Substitutions in a nanobody against a HicA-like protein

The target was the predicted RNA-binding protein YcfA, of the HicA-like mRNA interferase family, from Sphingomonas laterariae: MNVYYLLALAFERVYTIHTKGDEGMKSREVIKILKKAGWIEQRQSGSHKQFRHPDQPERGVVTVPHPKAEMAIGTLKSIEDKSGVALR

The starting binder was this 125-residue nanobody: QVQLVESGGGSVQAGGSLRLSCAASGSVSDLFPMGWFRQAPGKEREGVAALYIVVDRTYYANSVKGRFTVSLDNAKNTVYLQMNSLKPEDTALYYCAADKTPRGRLLSPEGYAYWGQGTQVTVSA

Co-folded model of the target and the binder:
């Protein structure tokens, strides 16, 4: 039995009553999605994280306010439009 | 490049349970949102549940909350829909979908790139 399968089952039981899709996303979740999609954090510090995609230079820089416990819907839409990844 | 195959549909009495499976093959990543949709005769296709693995989020239509549960077997690239306390109004052709563009919400069929063939669920009164 795969250890990841056992962890997924236990994790699933803990989170079976999870958030609706219309609840706001956290900035760290957006950053996780961008990094998984190949966006690379630039050397920046402070309240805004900047990302570039090496294979999609035409999309330019995507900026994520961070940290945020709930990101504004307009900001999420801007990030979706610029990055091409679904967030919500 | 991604193929989705649903299974586990069938006929059941009201109050019963079924578990649907959606096996994904090809280049699948946990970045792909995966969703369950259904279409009853004479109705539009509607979102039932969705899974966004990379951020551990699950989403449910209000009509199925508390009765349906989505889960993942990562080793088999298979997503399940556990359907409990089934009602006649749950009768529909159920579809699995994957890879969502940002144009719609995760429970909206618009913008999903890959679709399975569907599996029939019939719930008798």
């Amino acid at each position: 039995m795969n250890v990841y399968y056992l962890l997924a089952l236990a994790f699933e039981r803990v989170y079976t009553i999870h958030t609706k899709g219309d609840e706001g996303m956290k900035s760290r979740e957006v950053i996780k999605i961008l990094k998984k999609a190949g966006w690379i954090e630039q050397r920046q510090s402070g309240s805004h994280k900047q990302f570039r995609h090496p294979d999609q230079p035409e999309r330019g820089v995507v900026t994520v306010p961070h940290p945020k416990a709930e990101m504004a819907i307009g900001t999420l839409k801007s990030i979706e439009d610029k990055s091409g990844v679904a967030l919500r | 490049q991604v193929q989705l195959v649903e299974s586990g549909g069938g006929s059941v009495q009201a109050g019963g349970s079924l578990r649907l499976s959606c096996a994904a093959s090809g280049s699948v990543s946990d970045l792909f949102p995966m969703g369950w949709f259904r279409q009853a005769p004479g109705k539009e296709r509607e979102g039932v549940a969705a899974l966004y693995i990379v951020v551990d989020r699950t989403y449910y239509a209000n009509s199925v909350k508390g009765r349906f549960t989505v889960s993942l077997d990562n080793a088999k690239n298979t997503v399940y829909l556990q359907m409990n306390s089934l009602k006649p109004e749950d009768t529909a052709l159920y579809y699995c979908a994957a890879d969502k563009t940002p144009r719609g919400r995760l429970l909206s069929p618009e913008g999903y790139a890959y679709w399975g063939q569907g599996t029939q669920v019939t719930v008798s009164a």

The target's site included a helix carrying Glu29, Lys32, Ile33, Lys36 and Ala37, a strand and loop running from Val14 to Lys26, and the C-terminal stretch from Glu80 to Arg88. Numbering was sequential along each chain and followed no antibody scheme. Every structure and outcome here was computed, and none was measured. Each mutant was built on, and compared with, the best design so far, called the working design.

1. The first mutant changed CDR3: threonine 101 to serine, proline 102 to alanine and arginine 103 to lysine. Only Pro102 had reached the target, grazing Gly84, Val85 and Ala86. The mutant was a better predicted binder and became the working design. Ala102 packed against the target's Glu80, Gly84 and Val85 and formed a backbone hydrogen bond with Gly84. A closer fit of the loop probably helped, although no single substitution could be credited.

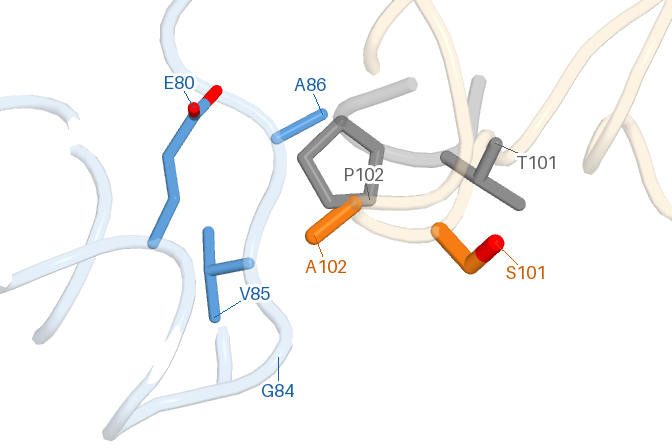
Proline 102 to alanine and threonine 101 to serine beside the target's Glu80 and Gly84 to Ala86, with old side chains gray, new ones orange and target residues blue. Dashes in these pictures mark polar contacts in a single prediction; some don't hold up in repeat predictions, and the text doesn't count them.

2. Next came valine 28 to isoleucine and proline 33 to serine in CDR1, with aspartate 99 to asparagine in CDR3, all at positions without steady target contact. Together they were predicted to boost binding and were kept. The new residues made no steady contact either, suggesting an indirect effect on loop shape. Ala102 stopped packing on the target's Glu80 and Gly84 but bonded to its Ala86 backbone, Tyr52 packed on its Leu87, and Arg105 formed a salt bridge with its Glu80.

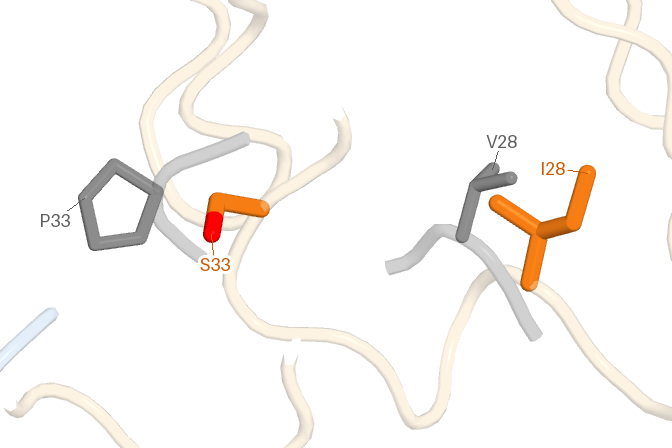
Valine 28 to isoleucine and proline 33 to serine, with no target residue near enough to draw.

3. This CDR3 mutant took glycine 104 to asparagine and arginine 105 to asparagine. Gly104 had brushed the target's Ala86, while Arg105 had paired with Glu80 and lain against Arg88. It was a far poorer predicted binder. Asn105, short and neutral, made no steady contact, so the lost salt bridge was a likely cause.

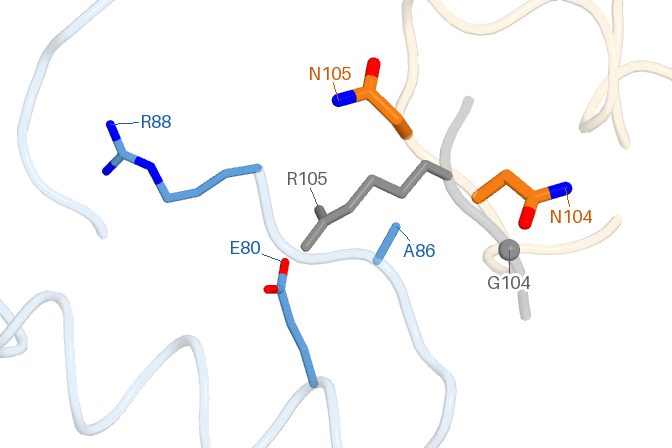
Arginine 105 and glycine 104, each to asparagine, with the target's Glu80, Ala86 and Arg88.

4. Aspartate 30 to glutamine in CDR1 was paired with leucine 51 to tryptophan in CDR2. Asp30 had by now only skimmed the target's Lys36, and Leu51 had no steady partner. Predicted binding was essentially unchanged, and the working design stood. Gln30 also skimmed Lys36 and Trp51 found no partner, so neither apparently added useful surface.

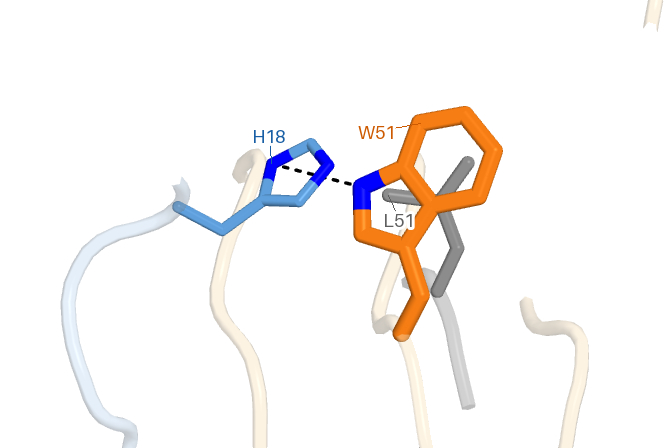
Leucine 51 to tryptophan, near the target's His18.

5. Leucine 51 to tryptophan returned, now with lysine 100 to proline in CDR3; neither old residue had steadily touched the target. This mutant was superior by the score and became the working design. Trp51 packed on the target's Ile17, and framework Leu72 gained a backbone hydrogen bond with the target's Tyr15. A large aromatic ring suits a hydrophobic partner, but tryptophan had brought no gain in mutant 4. Pro100, though out of contact, may have helped by stiffening CDR3.

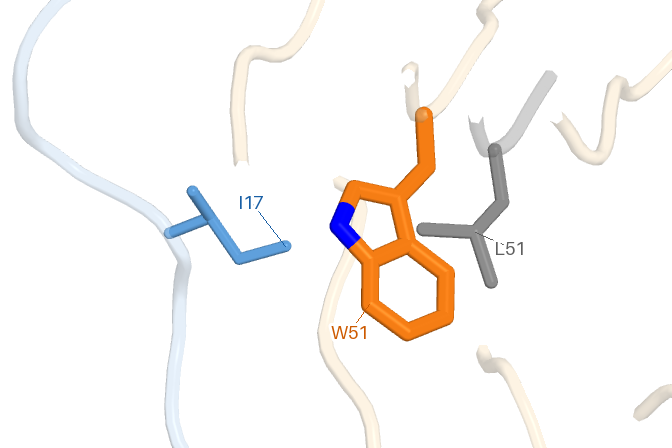
Leucine 51 to tryptophan, with the target's Ile17.

6. The substitutions were phenylalanine 32 to glutamine, tyrosine 59 to leucine and alanine 102 to isoleucine. On the target, Phe32 had covered Lys36 and Ala37, Tyr59 had grazed Gly21, Met25 and Leu87, and Ala102 had rested on Val85. The set was predicted to diminish binding greatly. The pose shifted: Gln32 hardly reached Lys36, Leu59 met Arg88, and Ile102 pressed against Ile33, Lys36 and Ala37. The lost ring and the added bulk at 102 were both plausible causes.

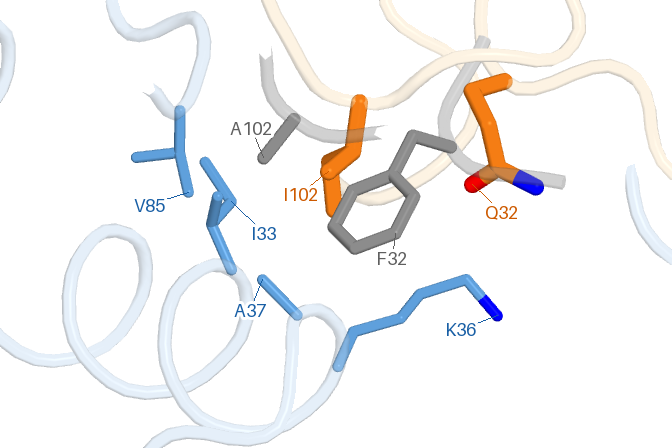
Alanine 102 to isoleucine and phenylalanine 32 to glutamine, with the target's Ile33, Lys36, Ala37 and Val85.

7. Threonine 58 to serine, tyrosine 59 to tryptophan and arginine 105 to tyrosine altered, respectively, packing on the target's Ile17, light contacts around its Met25, and the bridge to its Glu80. The result was inferior by the score. Ser58 added backbone bonds to the target's Thr19 and Gly21, Trp59 packed on Gly21, Met25 and Arg88, and Tyr105 lay on Arg88. These gains apparently could not repay the missing charge pair.

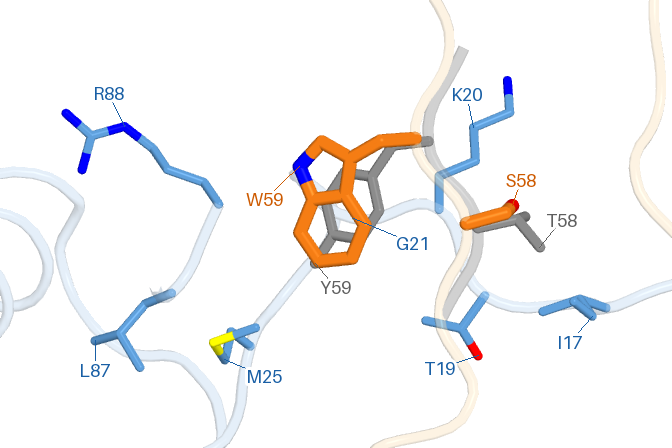
Tyrosine 59 to tryptophan and threonine 58 to serine, with target residues including Ile17, Thr19, Gly21, Met25 and Arg88.

8. Tryptophan 51 to leucine was combined with leucine 106 to alanine. The old side chains had packed on the target's Ile17 and Arg88, respectively. A far poorer predicted binder resulted. Both packing contacts vanished, although Ala106 kept the backbone bond to Arg88. The pose shifted and Leu72 left the target's Tyr15, suggesting that the larger side chains had helped hold the nanobody in place.

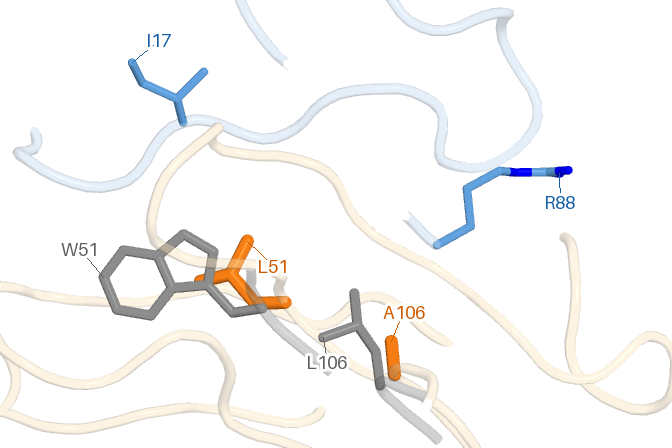
Leucine 106 to alanine and tryptophan 51 to leucine, with the target's Ile17 and Arg88.

9. In CDR2, tyrosine 52 to serine accompanied aspartate 56 to glycine. Tyr52 had packed on the target's Ile33 and Leu87 and hydrogen-bonded to the Ala86 backbone, whereas Asp56 had just grazed Ile17 and Thr19. The pair was predicted to diminish binding sharply. Ser52 made no steady contact, probably because it kept a hydroxyl but lacked the ring's reach and hydrophobic surface.

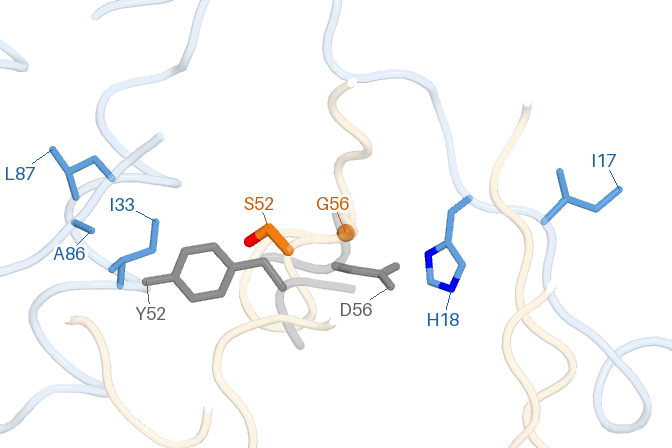
Aspartate 56 to glycine and tyrosine 52 to serine, with the target's Ile17, His18, Ile33, Ala86 and Leu87.

10. Another CDR3 mutant carried alanine 102 to proline, glycine 104 to valine and tyrosine 112 to phenylalanine. Ala102 had held the target's Val85 and Ala86, Gly104 had brushed Ala86, and Tyr112 had stood clear. It was about level by the score and was not adopted. Pro102 preserved those contacts and also reached the target's Ala37, while Val104 stayed peripheral. Proline thus seemed acceptable here, a caution against crediting mutant 1 to its removal.

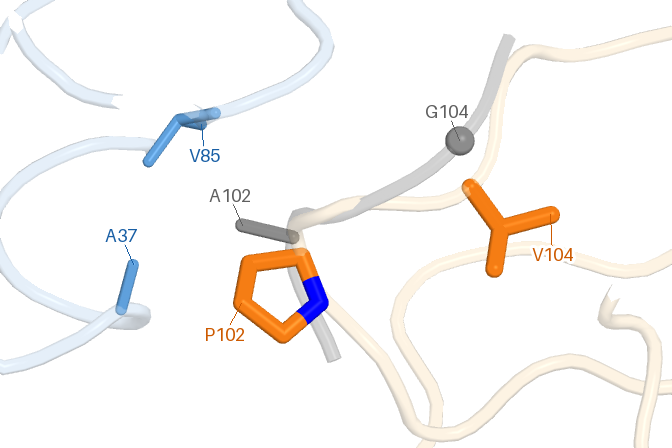
Alanine 102 to proline and glycine 104 to valine, with the target's Ala37 and Val85.

11. Serine 29 to arginine and leucine 31 to alanine, both on the fringe of the target's Lys36, came with arginine 57 to serine. Arg57 had bonded to the backbone of the target's Lys20, Glu23 and Gly24, packed on Met25 and formed a salt bridge with Glu29. The mutant was markedly inferior by the score. Ser57 merely packed on Lys20, and new hydrogen bonds from the binder's Thr58 evidently did not compensate. Losing arginine's long, charged reach was the likeliest explanation.

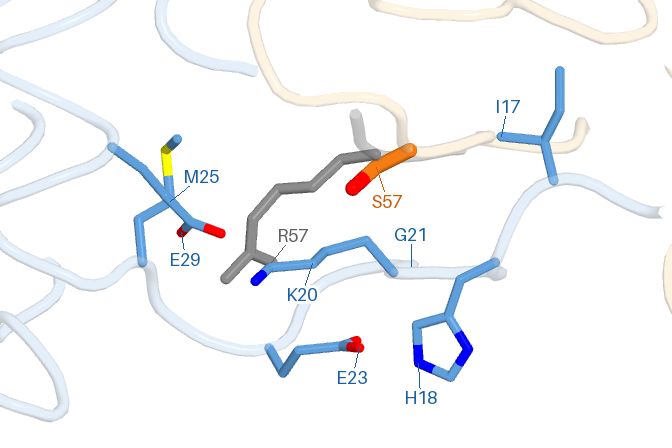
Arginine 57 to serine, with target residues including Lys20, Glu23, Met25 and Glu29.

12. Valine 54 to phenylalanine and tyrosine 59 to arginine were tried together. Val54 had nestled against the target's Lys32, Ile33 and Lys36, and Tyr59 had lightly met its loop and Leu87. This was a much poorer predicted binder. Phe54 kept the same partners, but the pose shifted, and Trp51 and Thr58 lost the target's Ile17. The ring may have been too large, or the new arginine unwelcome near the target's Arg88.

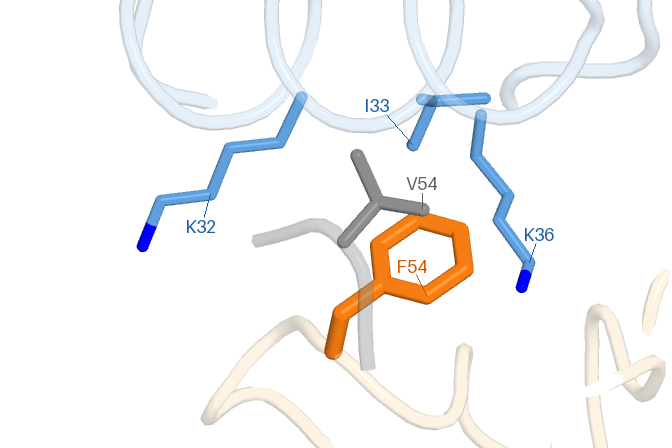
Valine 54 to phenylalanine, with the target's Lys32, Ile33 and Lys36.

13. Tryptophan 51 to phenylalanine, valine 54 to aspartate and arginine 105 to histidine replaced residues touching the target's Ile17, its Lys32 to Lys36 helix face and its Glu80. They were predicted to diminish binding severely. In a shifted pose, Phe51 lost contact, Asp54 formed a salt bridge with the target's Lys36, and His105 engaged Arg88 instead of Glu80. The new charge pair seemingly could not replace the lost packing and the old bridge.

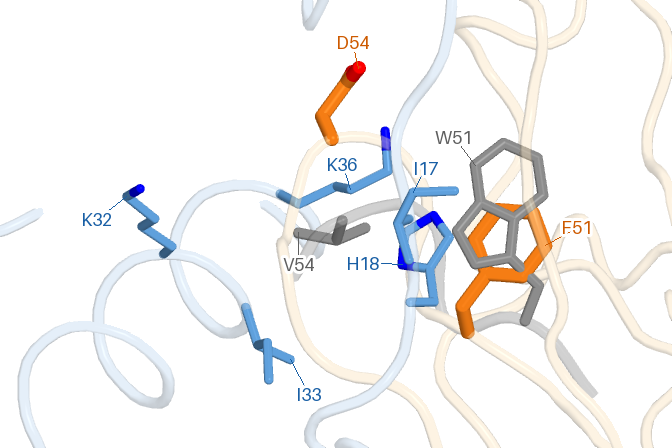
Valine 54 to aspartate and tryptophan 51 to phenylalanine, with the target's Ile17, His18, Lys32, Ile33 and Lys36.

14. This mutant combined aspartate 30 to isoleucine, phenylalanine 32 to asparagine and alanine 102 to threonine. On the target, Asp30 had skimmed Lys36, Phe32 had covered Lys36 and Ala37, and Ala102 had packed on Val85. It proved far inferior by the score. Ile30 lost touch, Asn32 only grazed Lys36, and Thr102 traded Val85 for Ala37. As in mutant 6, a polar residue at 32 and a branched one at 102 arrived together, so either could have been responsible.

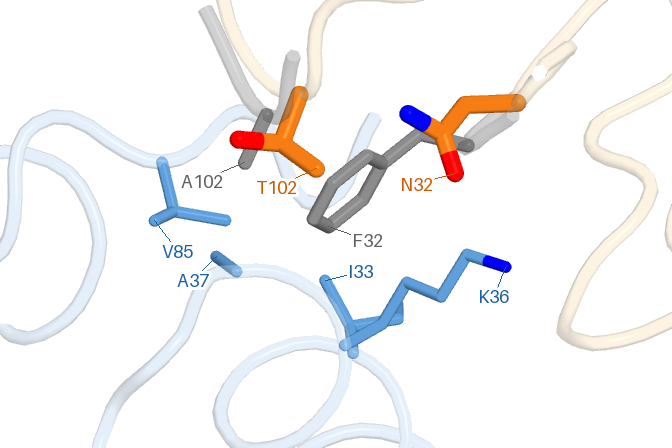
Alanine 102 to threonine and phenylalanine 32 to asparagine, with the target's Ile33, Lys36, Ala37 and Val85.

15. Valine 55 to histidine joined tyrosine 59 to leucine and alanine 102 to valine. Val55 had packed on the target's Glu29 and Ile33, Tyr59 had grazed the area around Met25, and Ala102 had sat on Val85. The mutant was a far poorer predicted binder. It could not be placed reliably on the target, so contacts offered no explanation.

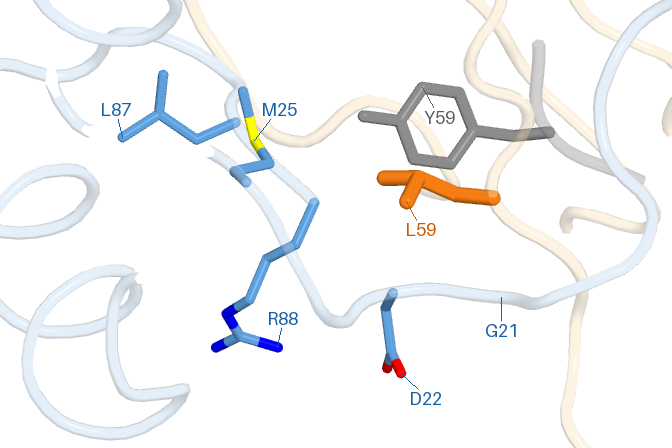
Tyrosine 59 to leucine, with the target's Gly21, Asp22, Met25, Leu87 and Arg88.

16. Threonine 58 to arginine, glycine 104 to leucine and leucine 106 to glycine changed residues adjoining the target's Ile17, Ala86 and Arg88, respectively. The combination was predicted to diminish binding greatly. Its position on the target was too uncertain to interpret, although it shared the loss of Leu106 with mutant 8.

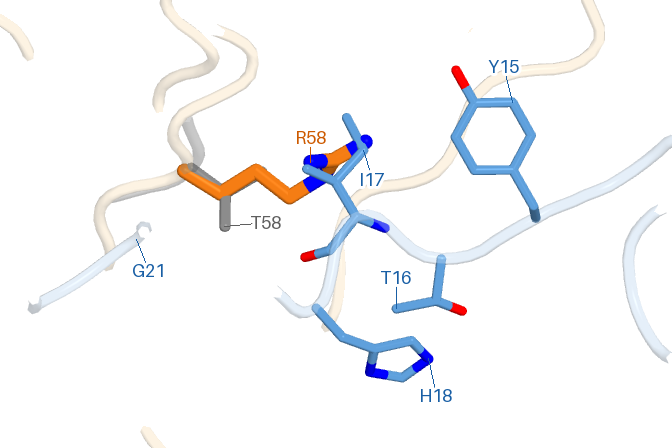
Threonine 58 to arginine, laid onto the working design's pose, with the target's Tyr15 to His18 and Gly21.

The best design overall was mutant 5, which also carried the substitutions of mutants 1 and 2. It had a confidently modelled interface and was a far better predicted binder than the start.

Its sequence was: QVQLVESGGGSVQAGGSLRLSCAASGSISDLFSMGWFRQAPGKEREGVAAWYIVVDRTYYANSVKGRFTVSLDNAKNTVYLQMNSLKPEDTALYYCAANPSAKGRLLSPEGYAYWGQGTQVTVSA

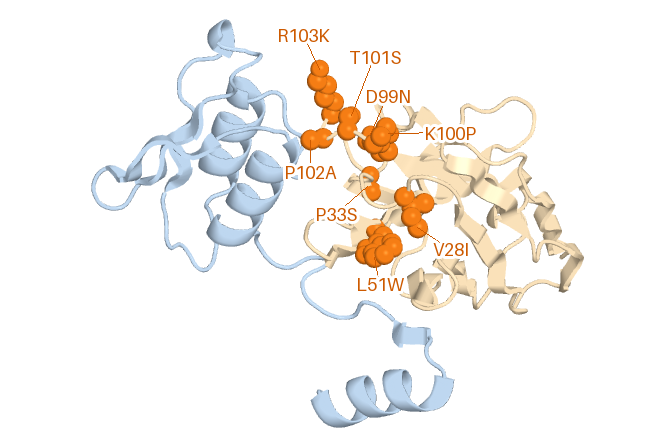
The whole final complex, with the target pale blue, the binder pale orange and side chains that differ from the start as orange spheres.

Because substitutions came in groups, the preferences at each position remained inferences. On the target's Glu29 to Ala37 helix, the predictions favored hydrophobic cover: aromatic Phe32, compact Val54 and Val55, and Tyr52 spanning Ile33 and Leu87. They favored long, positive side chains at the target's glutamates, with Arg57 on Glu29 and the nearby loop backbone, and Arg105 on Glu80. Along the target's strand and Ile17, they favored Trp51, in the company of Pro100, with Thr58 and framework Leu72, while the binder's Asp73 and Tyr80 packed on Val14. At the target's C-terminus, they favored backbone pairing, with alanine or proline at 102 and Leu106 against Arg88.

The predictions disfavored mutants that shortened these large side chains, put a branched residue at 102, or placed bulk or negative charge at 54. Replacing Tyr59 never accompanied a gain, and new contacts generally did not make up for losing established ones.